Client: Which surface of cytochrome c, from Pseudomonadota, does this antibody Fv cover?

Target: MDIAEGKALYAENCASCHGAELEGQPDWRSPGPDGRLPAPPHDETGHTWHHPDSVLFDYTKLGGEALMAQRGMEFGSGMPGFGDSLTDQQIRNILGYIRSTWPEDVKQAQAERTKADNGAN

Starting design: VH: EVKLEESGGGLVQPGGSMKLSCATSGFTFSSTKIDWVRQSPEKGLEWVAEIFSKTSNRATYYAESVKGRFTISRDDSKRRVYLQMNTLRAEDTGIYYCTGFNYLLDAFAYWGQGTLVTVSA VL: DVVMTQTPLSLPVSLGNQASISCRSSQSSLDFFGYSEFHWYLQKPGQSPKLLIYKVSNRASGVPDRFSGSGSGTDFTLKISRVEAEDLGVYFCSQTSDLTDTFGSGTKLEIK

Predicted structure:
């Protein structure tokens, strides 16, 4: 896990939509003029920490629309997949950076979700 | 051990203003988000507003029914959260609770006793 | 917006009998990346709400094992296997999702 690389990759690939301070877009909980939700925060105020590592990884690699399609659903998402431009390790480093910014209670809650997800199979 | 105590309710005319206060103890206030939830006979429990910790720049979010009229704020040195309510309407009548969130349970685990707000001519 | 519909709104029951309360969400828990959690709260007379069941089926600390939750998708059920006097009050379901926190209208459990 390389947090410094993850931070740099976040700034290059994610920050334009999700904010340099992980704060997301204004009014992210409300649809914009085009009917799509703005990019959510990746800090405590968003919902990134509600998901296990596998979901966060797959979402980043495949993008929102492709991930939902794998699950038998149609969902129009503005979140692109990064699998063609970033390696699996680079994606893990970005997620490691994001997690490193969270309060300890939030990190612990997300870690428990990952642990439960790993044990489900 | 965790305590939340609301105050500042009372009778107010439509169009008036009121400020509620929530005193907290028994948890790490600086890292905890606090929410206001209200209760009326007509609507039951209704989420109103939330304020995140200083770590998340004290970000705030509001229910659509109160957006633009209510302002949530916090004073970390006093371990207090406030709800400034402006342009009050009859439908704002109810018992207002401040609540503490437990990240592991992903639920509102801690509730104060509530303070009654009555908006009536 | 999400609407949580509880049935029944009033549930008279004899002590010792089973009670069952249903909650239905107007929207699937999957409308934002599959994240959603369902909880139940009990408000005893003269008290504030208190967490009863979290994440569908897990009892909060101090909650007796006669309380059980179940369900999936948009339909959830709370059961009390043998109602006691201390169980009286108003039961609220809630849904926490990526976008909203919503409560049901409440079910008043009362002695028949």
């Amino acid at each position: 896990m390389d947090i410094a690389e993850g931070k740099a990759l976040y700034a290059e690939n994610c920050a334009s939509c999700h904010g340099a301070e992980l704060e997301g877009q204004p009014d992210w909980r409300s649809p914009g003029p085009d009917g799509r939700l703005p990019a959510p925060p990746h800090d405590e105020t968003g919902h990134t920490w509600h998901h296990p590592d596998s979901v966060l990884f797959d979402y980043t690699k495949l993008g929102g629309e492709a991930l939902m399609a794998q699950r038998g659903m149609e969902f129009g998402s503005g979140m692109p997949g990064f699998g063609d431009s970033l390696t699996d390790q680079q994606i893990r480093n970005i997620l490691g950076y994001i997690r490193s910014t969270w309060p300890e209670d939030v990190k612990q809650a997300q870690a428990e979700r990952t642990k439960a997800d790993n044990g489900a199979n | 051990e965790v305590k939340l105590e609301e105050s500042g309710g009372g009778l107010v005319q439509p169009g008036g203003s009121m400020k509620l206060s929530c005193a907290t103890s028994g948890f790490t206030f600086s890292s905890t988000k606090i929410d206001w939830v209200r209760q009326s006979p007509e609507k039951g429990l209704e989420w109103v507003a939330e304020i995140f910790s200083k770590t998340s720049n004290r970000a705030t979010y509001y229910a659509e029914s109160v957006k633009g009229r209510f302002t949530i704020s916090r004073d970390d040195s006093k371990r207090r959260v406030y709800l400034q309510m402006n342009t009050l309407r009859a439908e704002d009548t109810g018992i207002y609770y401040c609540t503490g969130f437990n990240y592991l349970l992903d639920a509102f685990a801690y509730w104060g006793q509530g303070t009654l707000v009555t908006v009536s001519a | 917006d999400v609407v949580m519909t509880q049935t029944p709104l009033s549930l008279p029951v004899s002590l010792g009998n089973q009670a069952s309360i249903s909650c239905r969400s107007s929207q699937s828990s999957l409308d934002f990346f599959g994240y959603s959690e369902f909880h139940w709260y009990l408000q005893k007379p003269g008290q504030s709400p208190k967490l009863l069941i979290y994440k569908v089926s897990n009892r909060a600390s101090g909650v007796p094992d006669r309380f059980s939750g179940s369900g999936s998708g948009t339909d959830f059920t709370l059961k009390i296997s043998r109602v006691e006097a201390e169980d009286l009050g108003v039961y609220f379901c809630s849904q926490t999702s990526d976008l909203t926190d919503t409560f049901g209208s409440g079910t008043k459990l009362e002695i028949k």

Consultant: It spans a loop carrying E44 and T45, the neighbouring H47, W49 and H50, a hydrophobic patch around Y59 and M68, and a helix from D105 to R113. Binder residues are marked HC or LC and numbered sequentially along each chain; unmarked residues are the target's. Every structure and outcome here is computed, not measured.

Client: What happens with HC Y103F, LC L30I and LC F33Y?

Consultant: They are expected to hurt. In CDR-H3, HC Y103 hydrogen-bonds to E44 and lies against W49, D105 and V106. In CDR-L1, LC F33 covers Y59, M68 and F75, while LC L30 has no stable partner. Removing one hydroxyl and adding another beside a hydrophobic patch could both cost something, but the mutant cannot be placed reliably.

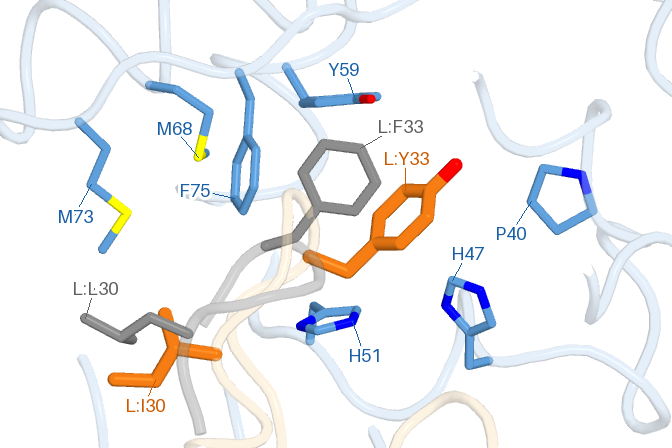
LC F33Y and LC L30I near Y59, M68 and F75, with old side chains gray, new ones orange and target residues blue. Dashes in these pictures mark polar contacts in a single prediction; the discussion ignores those that don't recur across predictions.

Client: And HC F52W, LC S97N and LC L99I?

Consultant: Expect these to hurt too. HC F52, in CDR-H2, rests against E44 and T45, and the two CDR-L3 positions contribute little contact. Tryptophan may be too bulky, though the pose is too uncertain to tell.

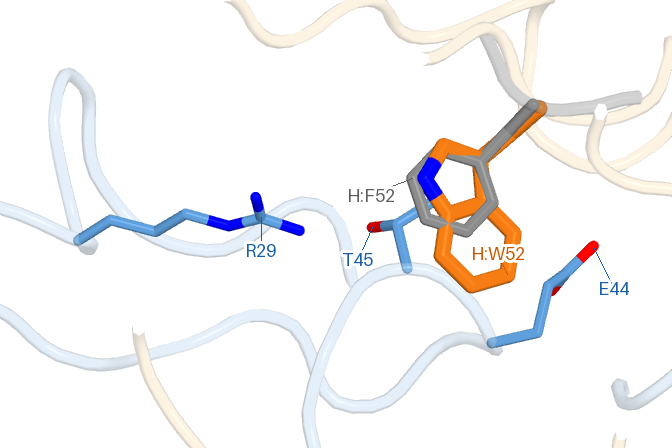
HC F52W beside R29, E44 and T45.

Client: How about HC Y103W with LC F33E?

Consultant: That pair is expected to hurt badly. No dependable pose emerges, but swapping a ring for a charge against Y59, M68 and F75 is a plausible cause.

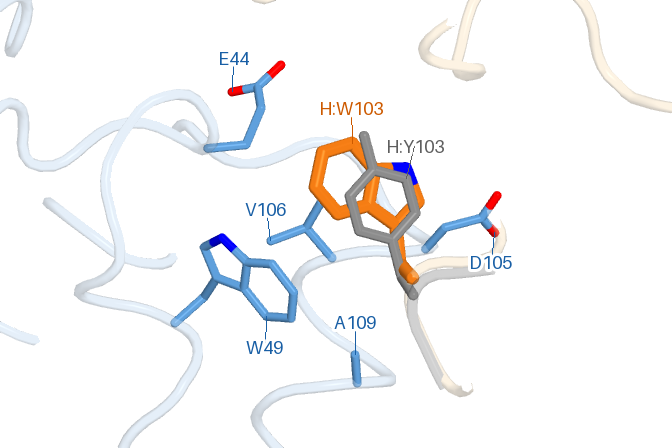
HC Y103W among E44, W49, D105 and V106.

Client: HC Y103S, HC L104E and LC Y35F?

Consultant: Again, they should hurt a great deal, and the placement is unresolved. HC 103 loses its ring, and LC Y35, which touches H50, loses its hydroxyl. HC L104 lies along Q108, A109 and E112, where a glutamate might be repelled.

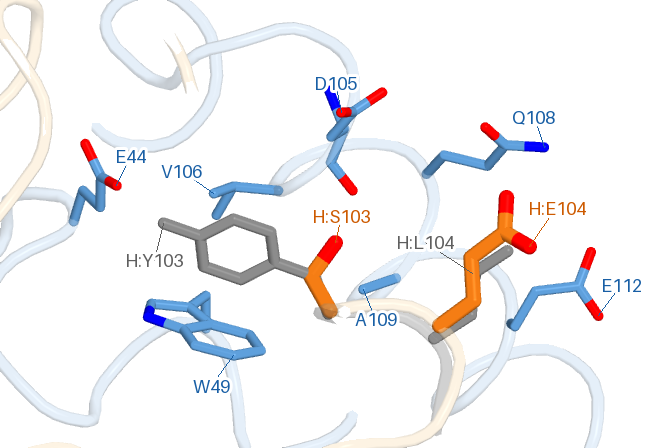
HC Y103S and HC L104E laid onto the earlier pose, near W49, D105 and E112.

Client: What do HC K33R and HC F52Y do?

Consultant: Little change is expected. Tyrosine keeps the contacts with E44 and T45, while arginine in CDR-H1 gives up the lysine's faint touch on E44. HC T55 gains a hydrogen bond to E44, but HC D106 loses its salt bridge with R113, perhaps evening things out.

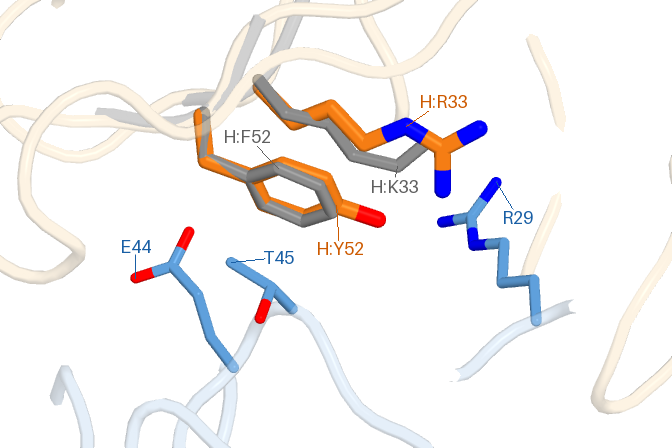
HC F52Y and HC K33R with R29, E44 and T45.

Client: HC L104F plus LC L30Y?

Consultant: The prediction stays about level. Phenylalanine meets the same helix residues as leucine. The tyrosine reaches L37 and LC D98 hydrogen-bonds to H47, without evident benefit.

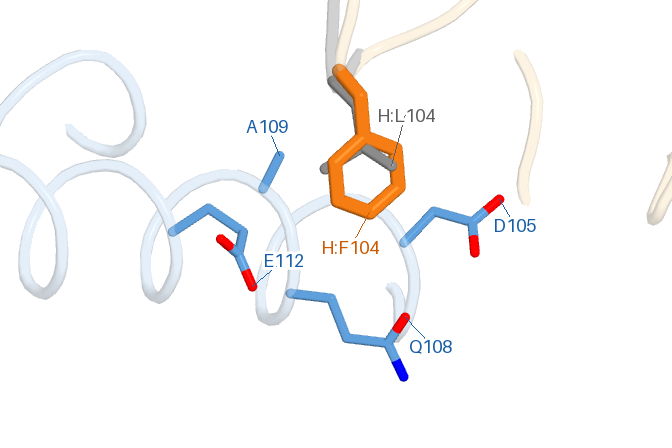
HC L104F beside Q108, A109 and E112.

Client: Suppose we combine HC F52H, HC S56Y and HC Y103T.

Consultant: That is expected to hurt severely. All three positions contact E44, HC S56 through a hydrogen bond. Changing them together may disrupt the fit around that loop, but there is no trustworthy pose to check.

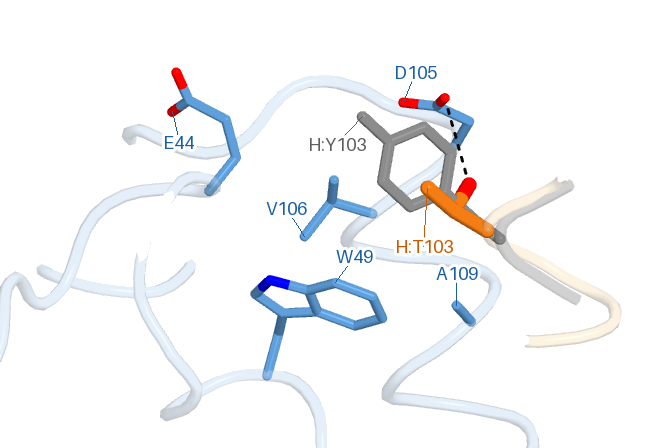
HC Y103T near E44, W49 and V106.

Client: What about HC S56A and HC N57R?

Consultant: These are expected to help. In CDR-H2, the asparagine has no steady partner, whereas arginine forms a salt bridge with D43, hydrogen-bonds to the E21 backbone and leans on E23. A long, positive side chain suits this acidic patch, although the edits share the credit. Alanine still touches E44, whose hydrogen bonds to HC S53, HC S56 and HC Y103 give way to one with HC T55. LC Y35 also bonds to R113, and LC D98 to H47. Both edits carry forward into the best design so far.

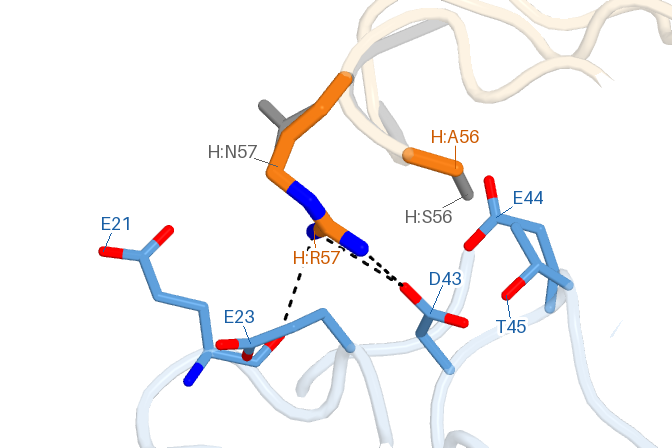
HC S56A and HC N57R with E21, E23, D43 and E44.

Client: On that background, HC Y103W and LC F32I?

Consultant: They should make little difference. Tryptophan keeps W49, D105 and V106 and adds E44; isoleucine, in CDR-L1, keeps F75 but loses L37. Tryptophan appears tolerable here, which casts more suspicion on LC F33E earlier.

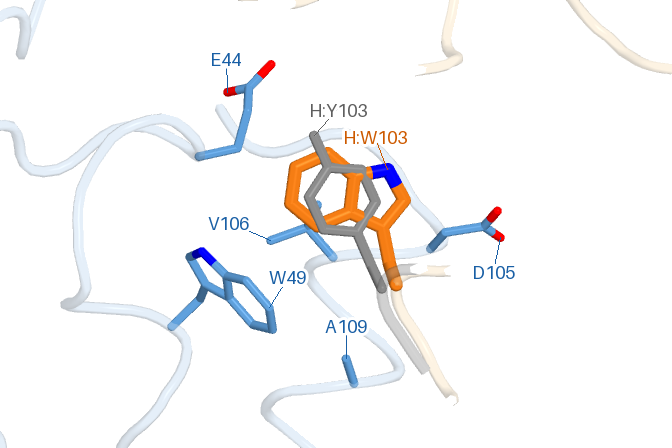
HC Y103W with E44, W49, D105 and V106.

Client: HC F52I, HC Y103F and LC L99R?

Consultant: Together they are expected to hurt heavily. HC 52 loses its ring, HC 103 its hydroxyl, and LC 99, which only grazes W28, R29 and L37, becomes positive. Repulsion from R29 is conceivable, but the binding geometry is uncertain.

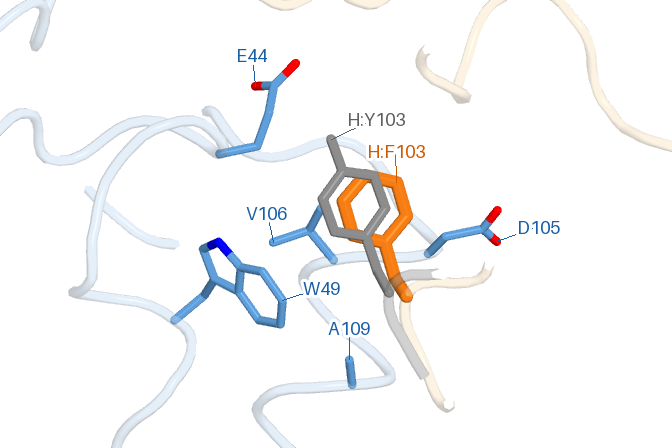
HC Y103F near E44, W49 and D105.

Client: And HC Y103S with LC F33L?

Consultant: This mutant is expected to hurt binding. Serine only skims W49, D105 and V106, where tyrosine sits snugly. Leucine retains the phenylalanine's current partners, H51 and Y59, and adds V55, so lost bulk at HC 103 seems the likelier cause.

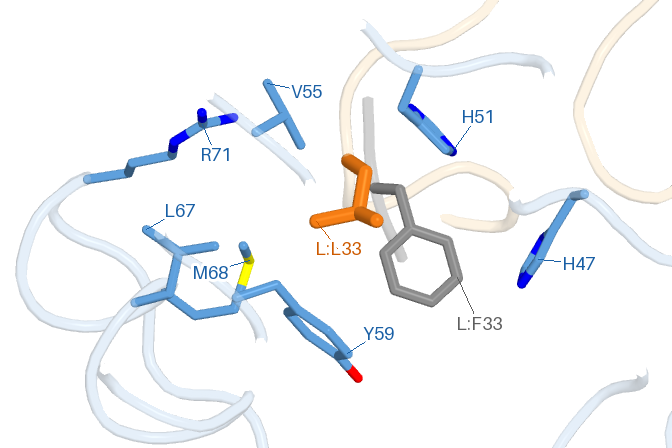
LC F33L beside H51, V55 and Y59.

Client: How do HC A56N and LC F32N fare?

Consultant: They should hurt. HC N56 touches D43 and hydrogen-bonds to E44, but the bonds from HC T55 to E44 and HC R57 to E21 disappear. LC N32 loses L37 and only brushes M68 and F75, probably being too small and polar for that surface.

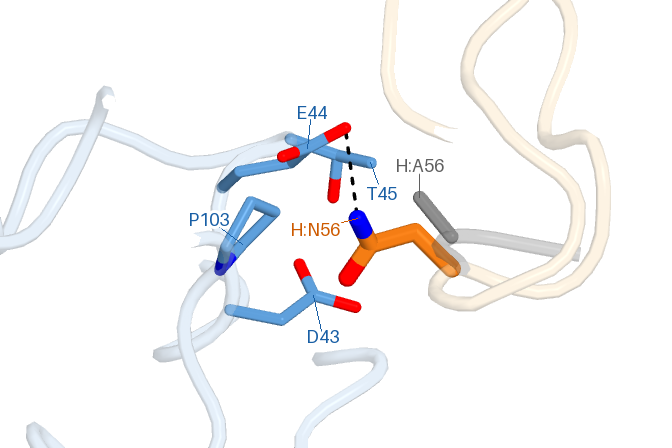
HC A56N with D43, E44 and T45.

Client: HC F52S, LC K55E and LC D98H?

Consultant: The combination is expected to hurt. In CDR-L2, glutamate replaces a like-charge encounter with a salt bridge to R113. However, serine scarcely reaches T45, and histidine loses the aspartate's hydrogen bonds to H47 and H50. The binder shifts, breaking the HC E50 salt bridge with R29 and the HC Y61 bond to W28. These losses apparently outweigh the gains.

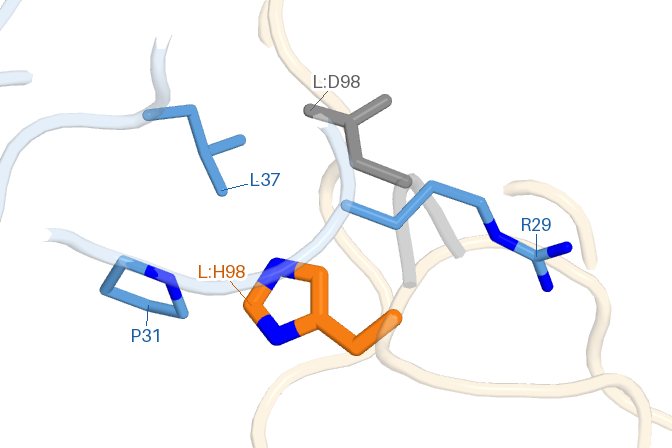
LC D98H near R29, P31 and L37, with the old binder laid onto the new pose.

Client: What of HC S31T and HC N102S?

Consultant: They are expected to help, and both are kept. Neither position, in CDR-H1 and CDR-H3 respectively, holds a lasting target contact before or after, so contacts don't explain the gain.

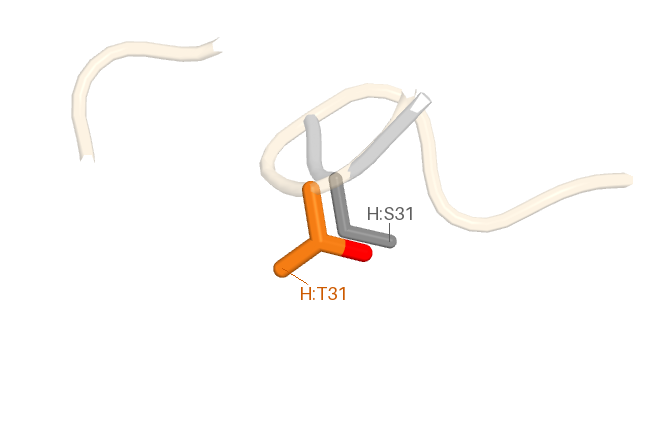
HC S31T, with no target residue close enough to draw.

Client: Then HC F52H and LC S97Q?

Consultant: Expect essentially no change from the best design so far. Histidine keeps T45 but loses E44, and glutamine drops serine's slight touch on H50. Other LC contacts are exchanged, with LC F33 trading H51 for M68.

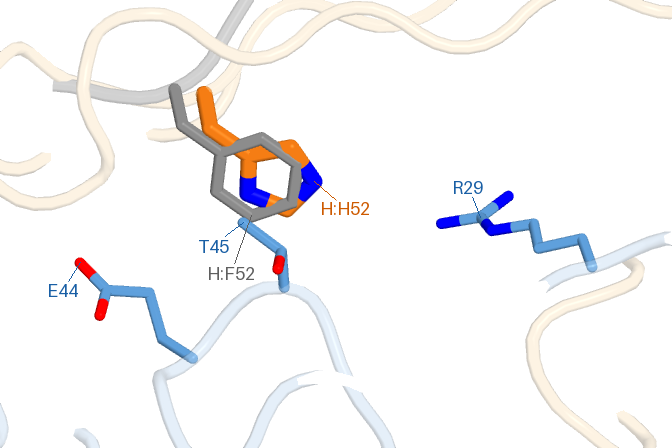
HC F52H near R29, E44 and T45.

Client: And HC K33R, HC F52Y and LC T100G?

Consultant: This set is expected to help, and is carried forward. Tyrosine preserves the contacts with E44 and T45; HC 33 and LC 100 make no steady contact in either form. HC D106 gains a hydrogen bond to H50, LC F32 moves from F75 to L67, and LC Y35 from R113 to H47. The HC pair looked neutral earlier, so glycine may let CDR-L3 settle differently, but the background has changed too.

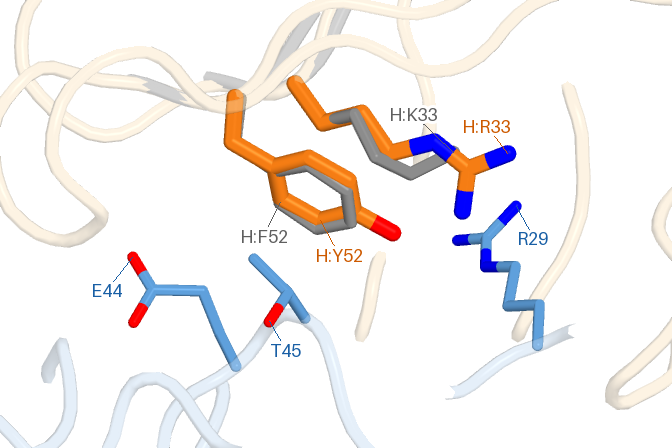
HC F52Y and HC K33R beside R29, E44 and T45.

Client: Which design comes out best overall?

Consultant: That last mutant, predicted to bind far better than the start, with a confidently modelled interface. It carries HC S31T, K33R, F52Y, S56A, N57R and N102S, plus LC T100G.

Final design: VH: EVKLEESGGGLVQPGGSMKLSCATSGFTFSTTRIDWVRQSPEKGLEWVAEIYSKTARRATYYAESVKGRFTISRDDSKRRVYLQMNTLRAEDTGIYYCTGFSYLLDAFAYWGQGTLVTVSA VL: DVVMTQTPLSLPVSLGNQASISCRSSQSSLDFFGYSEFHWYLQKPGQSPKLLIYKVSNRASGVPDRFSGSGSGTDFTLKISRVEAEDLGVYFCSQTSDLGDTFGSGTKLEIK

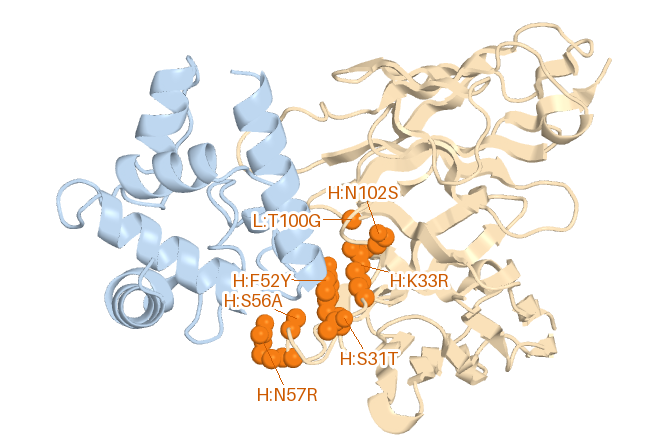
The whole final complex, target pale blue and binder pale orange, with side chains that differ from the start as orange spheres.

Client: So what does this target want?

Consultant: The predictions favor arginine at HC 57 facing D43 and E23, beside a small HC 56, with HC T55 bonding to E44. They favor a ring at HC 52 against the E44–T45 loop, a large aromatic at HC 103 against W49 and V106, and a hydrophobic HC 104 along the helix. LC 32 and LC 33 suit hydrophobic side chains over Y59, L67 and M68. The preferred design also keeps HC Y61 at W28, LC Y35 at H50, and acids at HC 50 for R29, HC 106 for R113 and LC 98 for H47.

Though drawn from combined edits, the predictions argue against shrinking HC 103, removing the ring at HC 52, putting polar or charged residues at LC 32 or LC 33, and gaining one salt bridge at the expense of established contacts.